Reading a nanobody interface with Fumarase D

A tryptophan sits on a helix of Fumarase D from Erwiniaceae, offering a broad aromatic face amid hydrophobic and charged neighbours. What should a nanobody set against such a surface? We will compare a series of variants, whose structures and outcomes all come from computation and have never been checked by experiment.

The target sequence: MSTETDLPVSNEEEVCTIIGKAVVDLSVTGQPVNKATLAHKLLAMADQDNDEERILLYWIARKAINQPHRFAVATF

The starting nanobody: QLQLVESGGGLVQAGGSMRLSCAASGTIIDYLVGWHRQAPGKQRELVAKINFSHPSYDDSVKGRFTISRDNTKNTVYLQMNSLKVEDTAVYYCAAKEPLLKRWAYWGQGTQVTVSS

The predicted pose of the binder on its target:
Amino acid sequence: MSTETDLPVSNEEEVCTIIGKAVVDLSVTGQPVNKATLAHKLLAMADQDNDEERILLYWIARKAINQPHRFAVATF
Amino acid sequence: QLQLVESGGGLVQAGGSMRLSCAASGTIIDYLVGWHRQAPGKQRELVAKINFSHPSYDDSVKGRFTISRDNTKNTVYLQMNSLKVEDTAVYYCAAKEPLLKRWAYWGQGTQVTVSS
């Protein structure tokens, strides 16, 4: 059974929103936008969020940034 | 590939405190890390876990145990207070990717013995 490996596709809009918010926050505060700053910002956002399901989305977002080849297989 | 090494176990009297450490060979921030314990003749049980900075606890240890992590040292801790004889077990550190069901990486364990 392979159904659980397909969950990231069902979350794609929220993951993109999370990454977009991180980019905007870095830009507004005058920080550079790159792999390192984005991964760190996503970690900070995860630390502040108490929703268990949303916490999993931050993990997915960081994986997309740090291991993008794993995300290129399908549209977000 | 991720290696976990527990330390800090030993003998302690009931009511005492002890801190366990789990040192990882690499970056653990993106892993769900948990402390498990196994008493003689019993099944291994999860007592505490931490995902990013979000801990959760088994009811039997809630209020007495605190799990934390230091990402700069790739280390996860278990602070155990108000120890009871029932807490006597081998304590194991384990890690998994949050989306996977199995705990993929395990330490060798450290003995905690609580004497009355």
């Amino acid at each position: 059974m392979s159904t659980e490996t397909d969950l990231p596709v069902s979350n794609e809009e929220e993951v993109c929103t999370i990454i977009g918010k991180a980019v905007v926050d870095l830009s507004v505060t005058g920080q550079p936008v790159n792999k390192a700053t984005l991964a760190h910002k996503l970690l900070a956002m995860a630390d502040q969020d108490n929703d268990e399901e949303r916490i999993l989305l931050y993990w997915i977002a960081r994986k997309a940034i740090n291991q993008p080849h794993r995300f290129a297989v399908a549209t977000f | 590939q991720l290696q976990l090494v527990e330390s800090g176990g030993g003998l302690v009297q009931a009511g005492g405190s002890m801190r366990l450490s789990c040192a990882a060979s690499g970056t653990i921030i993106d892993y769900l890390v948990g402390w498990h314990r196994q008493a003689p003749g019993k099944q291994r049980e999860l007592v505490a876990k931490i995902n990013f900075s979000h801990p959760s606890y088994d009811d039997s240890v809630k209020g007495r145990f605190t799990i934390s992590r230091d990402n700069t040292k790739n280390t996860v801790y278990l602070q155990m207070n108000s120890l009871k004889v029932e807490d006597t077990a081998v304590y194991y550190c384990a890690a998994k990717e949050p989306l996977l069901k199995r705990w993929a990486y395990w330490g060798q364990g450290t003995q905690v013995t609580v004497s009355s």

Numbering runs sequentially along each chain, with no antibody convention. Each step makes its replacements in the running best, initially the starting design.

What happens with Leu32Val/Ser53Gly/His54Arg? In the binder's CDR2, Ser53 hydrogen-bonds to target Asp47, while His54 bonds to the target backbone at Ala46 and Asp49 and touches Ile55. Leu32, in CDR1, has no steady partner.

Result: a predicted loss, with no reliable bound structure. Arginine may be unable to reproduce histidine's backbone bonds, though the other replacements could contribute.

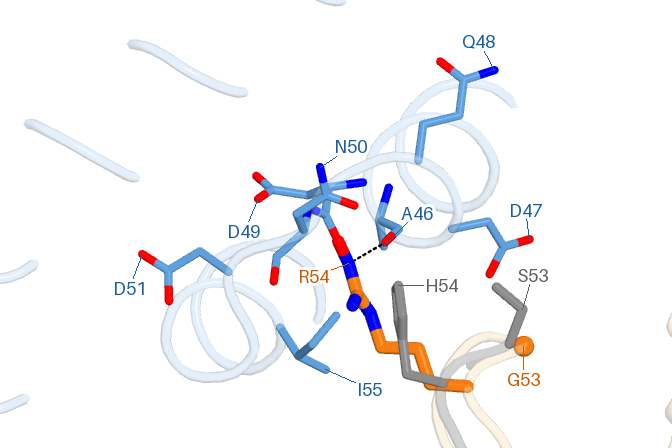
His54Arg and Ser53Gly near target Ala46, Asp47, Asp49 and Ile55, with old side chains gray, new ones orange and target residues blue. Dashes in these pictures mark polar contacts in a single prediction; a bond that most other predictions lack is treated as absent in the text.

How does Asp30Tyr/Phe52Leu fare? Asp30 in CDR1 touches target Trp59, makes a backbone hydrogen bond with it and forms a salt bridge with Arg62. Phe52 in CDR2 lies among target Leu43, Ala46, Ile55, Tyr58, Trp59 and Arg62.

Result: a loss is predicted, and the binder's placement is uncertain. Removing a charge pair while shrinking a well-surrounded hydrophobic side chain is a plausible cause.

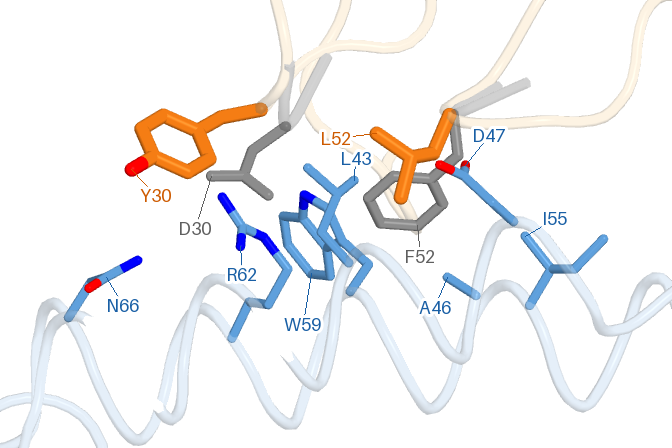
Phe52Leu and Asp30Tyr, overlaid on the earlier pose, near target Leu43, Trp59 and Arg62.

What about Phe52Ala/Lys101Ser? This cuts the same binder ring down to a methyl group and replaces a CDR3 lysine that has no lasting target contact.

Result: a predicted loss, without a dependable pose. Alanine probably leaves the space between the target's helices unfilled, although its effect is not isolated.

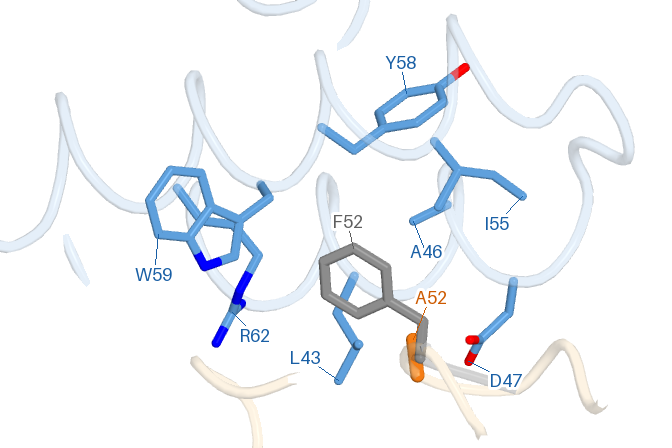
Phe52Ala, overlaid on the earlier pose, among target Leu43, Ala46, Tyr58 and Trp59.

Where does Ser53Lys/His54Tyr lead? The binder's serine bonds to target Asp47, and its histidine to the target backbone nearby.

Result: to a predicted loss, with no clear docking arrangement. Lysine might seem a natural partner for aspartate, but two larger side chains may disrupt the short-range hydrogen bonding here.

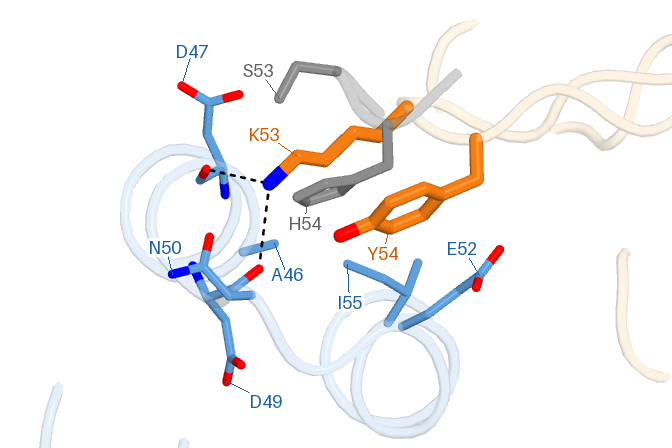
His54Tyr and Ser53Lys beside target Ala46, Asp47, Asp49 and Ile55.

What would you expect of Asn51Phe/Pro98Gln? Asn51 in CDR2 only grazes target Ile55, and Pro98 in CDR3 rests against target Trp59.

Result: a large predicted gain, and this becomes the running best. Phe51 lies against target Ile55 and Trp59, while Gln98 reaches Leu56 and Trp59. Binder Ser53 adds a bond to the backbone of target Asp47, binder Leu100 meets target Thr3, and binder Leu99 leaves target Ile60. Covering a hydrophobic patch with an aromatic ring is the likeliest explanation, though the two replacements arrive together.

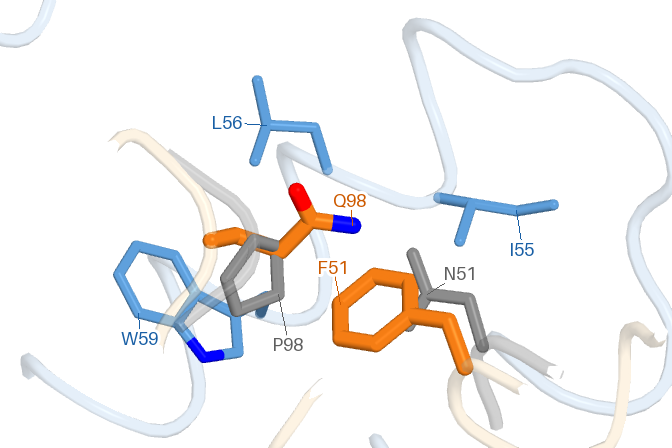
Pro98Gln and Asn51Phe with target Ile55, Leu56 and Trp59.

What do the charges of Phe52Asp/Ser53Lys do? Binder Phe52 touches target Arg62 and its hydrophobic neighbours, and binder Ser53 bonds to target Asp47.

Result: a large predicted loss, and the pose is unresolved. Each new charge has an opposite one nearby, but that presumably cannot repay the loss of the ring and the serine's bonds.

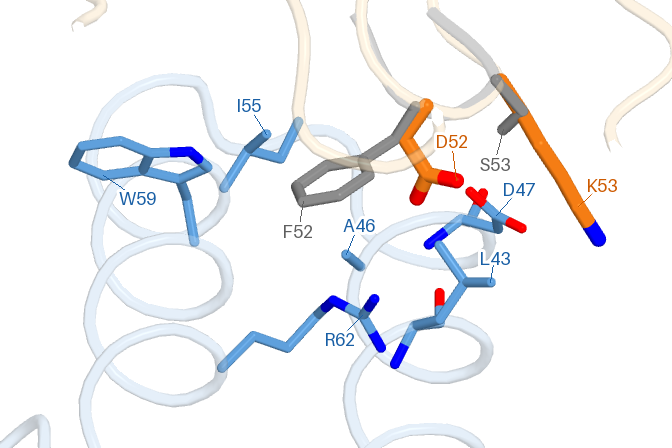
Phe52Asp and Ser53Lys, overlaid on the earlier pose, near target Asp47, Trp59 and Arg62.

How about Ile29Val/Arg102Glu? Ile29 in CDR1 touches target Leu43, whereas Arg102 in CDR3 has no regular contact.

Result: a predicted gain, so both are carried forward. Val29 still touches target Leu43, Glu102 finds no steady partner, and binder Glu97 now meets target Glu4. These contacts do not explain the improvement.

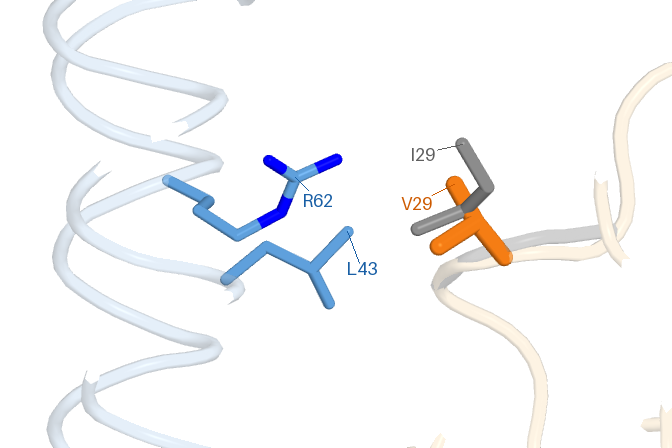
Ile29Val beside target Leu43 and Arg62.

What follows from Ser53Gly/Gln98Pro/Leu99His? The binder's serine bonds to target Asp47 through both side chain and backbone, and the two CDR3 residues each touch target Leu56 and Trp59.

Result: a gain is predicted, making this the running best. Gly53 keeps a backbone bond to target Asp47, Pro98 contacts Leu56 and Trp59, and His99 contacts Leu7 and Trp59. Binder Phe52 trades target Ile55 for Tyr58, and binder Glu97 moves away from target Glu4. Less repulsion between those glutamates may help, but no single replacement can claim the credit.

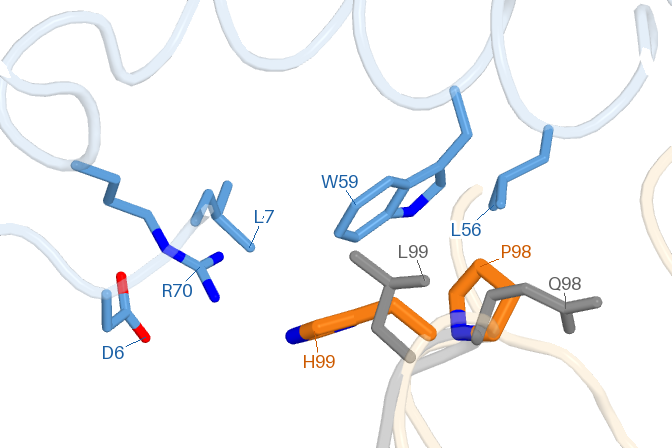
Leu99His and Gln98Pro with target Leu7, Leu56 and Trp59.

What is your guess for Val29Ala/Pro98Asp? The binder's valine meets target Leu43, and its proline sits against target Leu56 and Trp59.

Result: the predicted loss is large, and no trustworthy pose emerges. A carboxylate is probably costly to bury on that hydrophobic surface, and alanine may fall short of target Leu43.

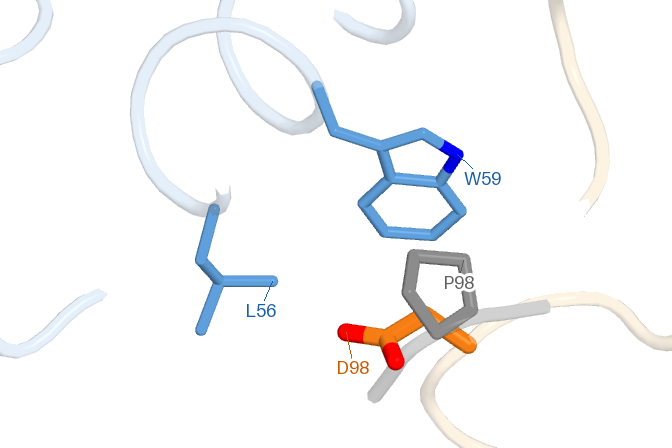
Pro98Asp beside target Leu56 and Trp59.

How does the site respond to Phe52Trp/Gly53Glu/Pro98Ile? Binder Phe52 nestles between the target's helices, Gly53 bonds to target Asp47, and Pro98 touches target Leu56 and Trp59.

Result: with a large predicted loss. Trp52 and Ile98 retain their predecessors' partners, but Glu53 only brushes target Asp47. Binder His54 loses its bonds to the target backbone, and binder Val29 leaves target Leu43. Extra bulk, with an acid facing an acid, may push CDR2 out of position.

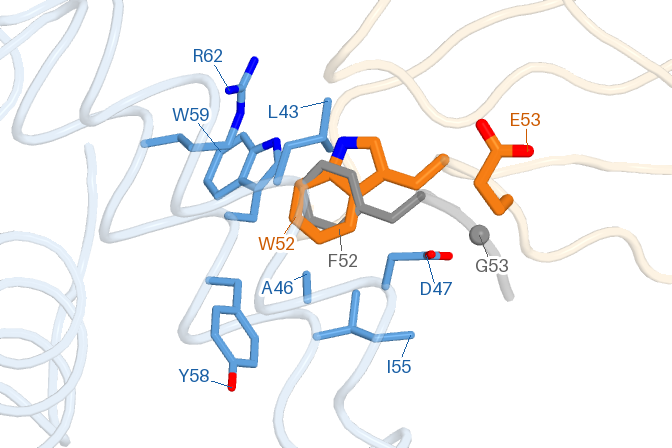
Phe52Trp and Gly53Glu near target Leu43, Asp47, Trp59 and Arg62.

What comes of Phe51Leu/His54Asn/His99Leu? Binder Phe51 covers target Ile55 and Trp59, His54 bonds to the target backbone, and His99 touches target Leu7 and Trp59.

Result: a predicted loss. Leu51 and Asn54 each keep only target Ile55, while Leu99 meets target Pro8, Leu56 and Trp59. The missing backbone bonds and thinner coverage of the tryptophan, which binder Asp30 also stops leaning on, are likely costs.

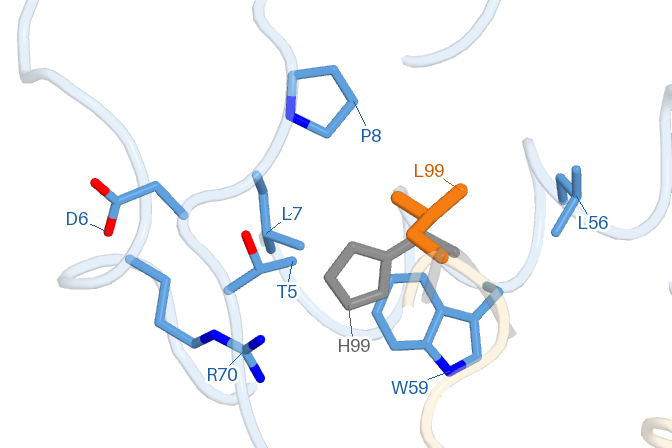
His99Leu among target Leu7, Pro8, Leu56 and Trp59.

And Asp30Lys/Phe51Gln? The binder's aspartate pairs with target Arg62, and its phenylalanine lies over target Ile55 and Trp59.

Result: a large loss is predicted, and the binder cannot be placed with confidence. Lysine would face a like charge, and glutamine would put a polar group back on the hydrophobic patch.

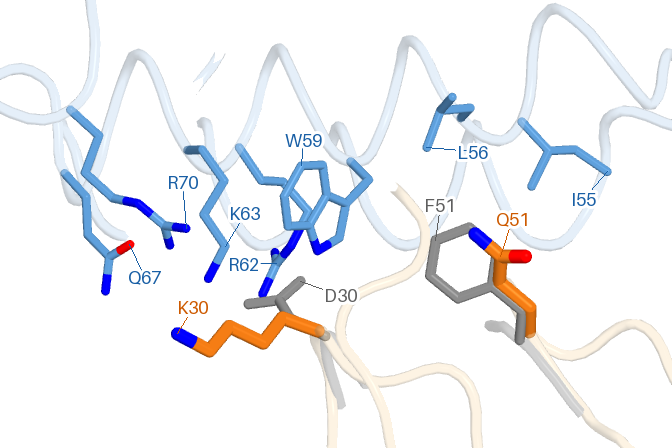
Asp30Lys and Phe51Gln, overlaid on the earlier pose, near target Ile55, Trp59 and Arg62.

What does Asp30Asn/Phe52Tyr bring? Both binder residues contact target Trp59 and Arg62, the aspartate forming a salt bridge with the latter.

Result: a large predicted loss. Asn30 keeps the backbone bond to target Trp59 but no longer rests against it, and both new side chains hydrogen-bond to target Arg62. Neutral bonds may be poor substitutes for the salt bridge, or the added hydroxyl may fit badly.

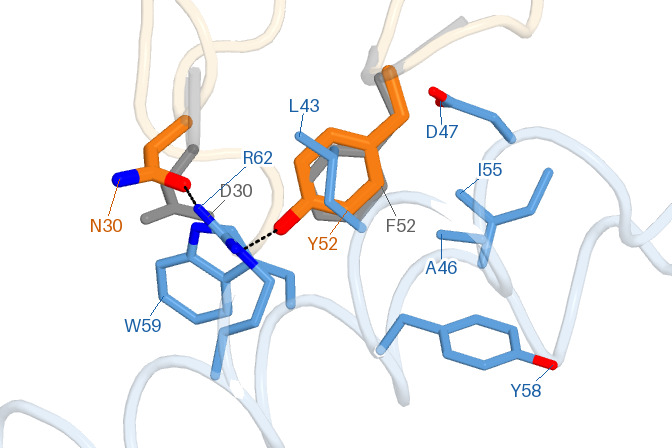
Phe52Tyr and Asp30Asn with target Leu43, Tyr58, Trp59 and Arg62.

Where would you rank Phe51Ala/His54Tyr/Pro98Val? Binder Phe51 and Pro98 both touch target Trp59, while His54 bonds to the backbone of target Ala46 and Asp49.

Result: well below the running best, a large predicted loss. Ala51 touches only target Ile55, and Val98 meets target Ile55, Leu56 and Trp59. Tyr54 lies against the target's Asn50, Glu52 and Ile55 without the backbone bonds. The new contacts apparently cannot make up for those bonds and the phenyl ring.

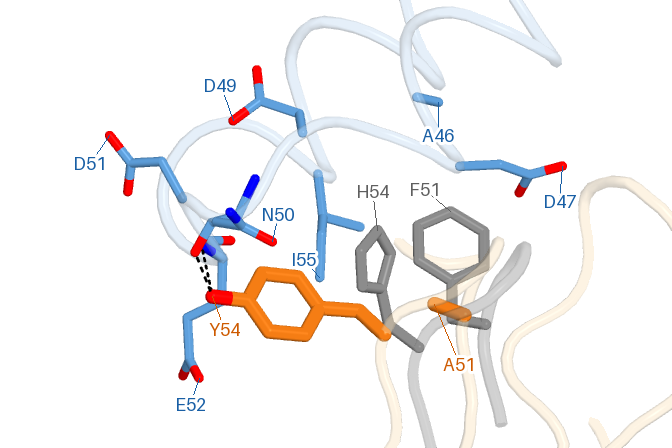
His54Tyr and Phe51Ala near target Ala46, Asn50, Glu52 and Ile55.

How does Phe51Glu/His54Tyr compare with the running best? The outgoing binder residues both touch target Ile55, with the phenylalanine also reaching Trp59 and the histidine bonding to the backbone.

Result: it shows a large predicted loss and no convincing pose. A charge on the hydrophobic patch probably compounds the removal of histidine.

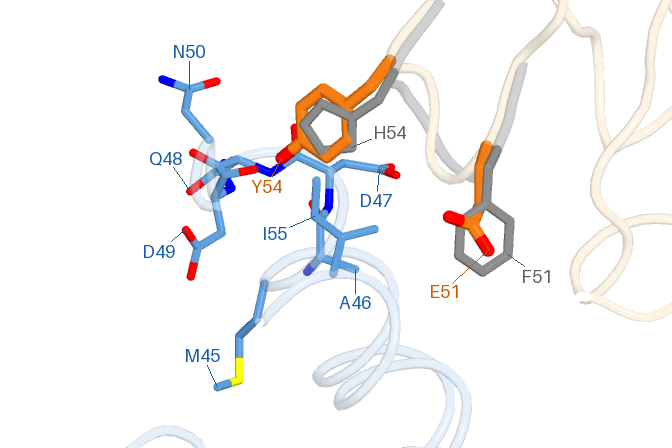
His54Tyr and Phe51Glu, overlaid on the earlier pose, near target Ala46, Asp49 and Ile55.

What happens under Phe51Val/Phe52Asp/His54Arg? The binder's two rings share target Trp59, and its histidine bonds to target Ala46 and Asp49.

Result: a large predicted loss, and the pose shifts. Binder Asp52 forms a salt bridge with target Arg62, Arg54 forms one with target Asp47, and Val51 touches target Leu56 and Trp59. Meanwhile CDR1 lets go of target Leu43 and Trp59. Charge pairs seem unable to replace the close fit of the rings.

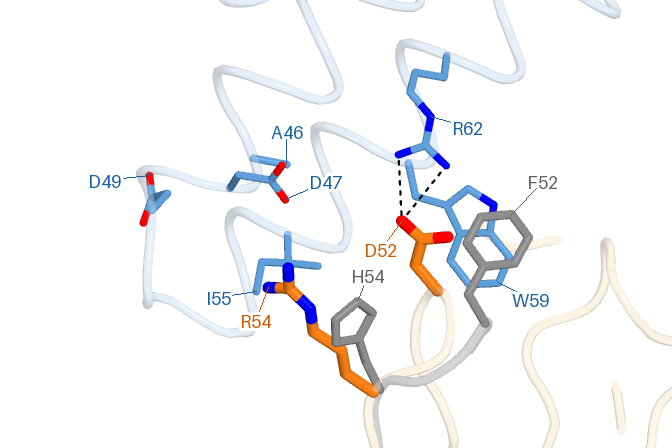
Phe52Asp and His54Arg, with the old binder overlaid on the new pose, near target Asp47, Trp59 and Arg62.

What of Gly53Asn/Pro98Tyr? The binder's glycine bonds through its backbone to target Asp47, and its proline contacts target Leu56 and Trp59.

Result: the prediction is a large loss. Asn53 bonds to target Asp47 through its side chain instead, and Tyr98 touches target Ile55, Leu56 and Trp59. Binder Glu97 gains a salt bridge with target Lys63, while binder Asp30 stops resting on Trp59. The contacts offer no clear explanation, though glycine and proline may help shape their loops.

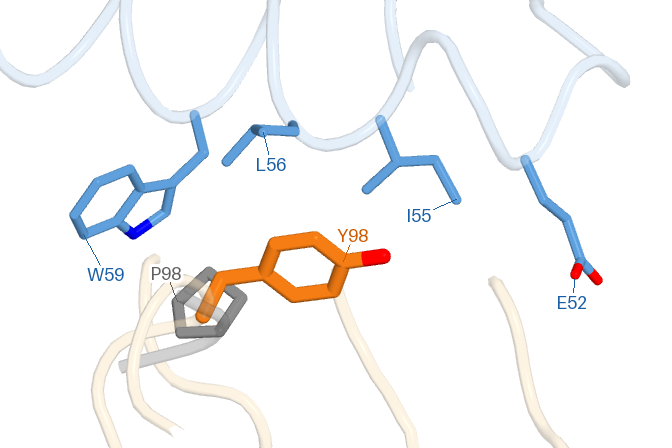
Pro98Tyr beside target Ile55, Leu56 and Trp59.

How does Asp30Lys/His54Ile turn out? Binder Asp30 pairs with target Arg62, and binder His54 bonds to the backbone of target Ala46 and Asp49.

Result: a large predicted loss, with the bound arrangement in doubt. Lysine reverses the charge and isoleucine's side chain cannot hydrogen-bond, so both polar attachments probably fail.

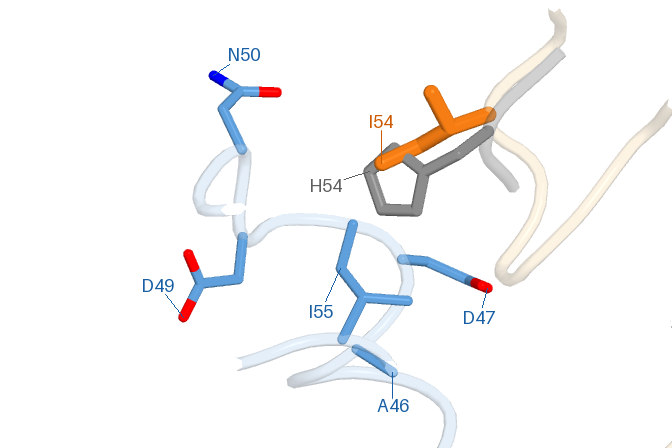
His54Ile, overlaid on the earlier pose, near target Ala46, Asp49 and Ile55.

The best design overall comes from the eighth step and is a large predicted gain over the start. It carries Ile29Val/Asn51Phe/Ser53Gly/Leu99His/Arg102Glu, with position 98 back at proline, and its interface is modelled with confidence.

Its sequence: QLQLVESGGGLVQAGGSMRLSCAASGTIVDYLVGWHRQAPGKQRELVAKIFFGHPSYDDSVKGRFTISRDNTKNTVYLQMNSLKVEDTAVYYCAAKEPHLKEWAYWGQGTQVTVSS

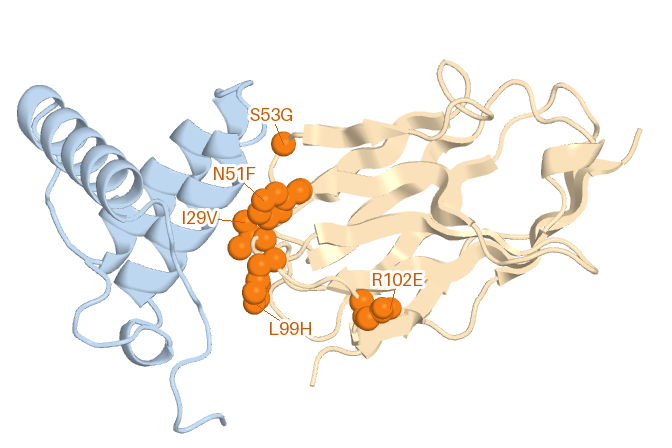
The whole final complex, with the target pale blue, the binder pale orange and side chains that differ from the start as orange spheres.

So what does this target want? Because replacements always come in groups, each preference is an inference. The predictions favor surrounding target Trp59 with all three binder loops. In CDR2, they favor phenylalanine at 51 to span target Ile55 and Trp59, and phenylalanine at 52 to fit among target Leu43, Ala46, Tyr58, Trp59 and Arg62. Binder position 53 suits a small residue, glycine or serine, whose backbone can bond to target Asp47, and position 54 suits histidine, which reaches the target backbone.

In CDR1, the predictions favor a branched hydrophobic residue at 29 against target Leu43 and aspartate at 30 opposite target Arg62. In CDR3, the best design sets Glu97, Pro98 and His99 against the tryptophan, with Glu97 also pairing with target Arg70, although glutamine at 98 appears workable too. The predictions argue against acids at binder positions 51, 52 and 98, bulk at 53, resizing either phenylalanine, and giving up Asp30 or His54, even when a new salt bridge or hydrogen bond is offered in exchange.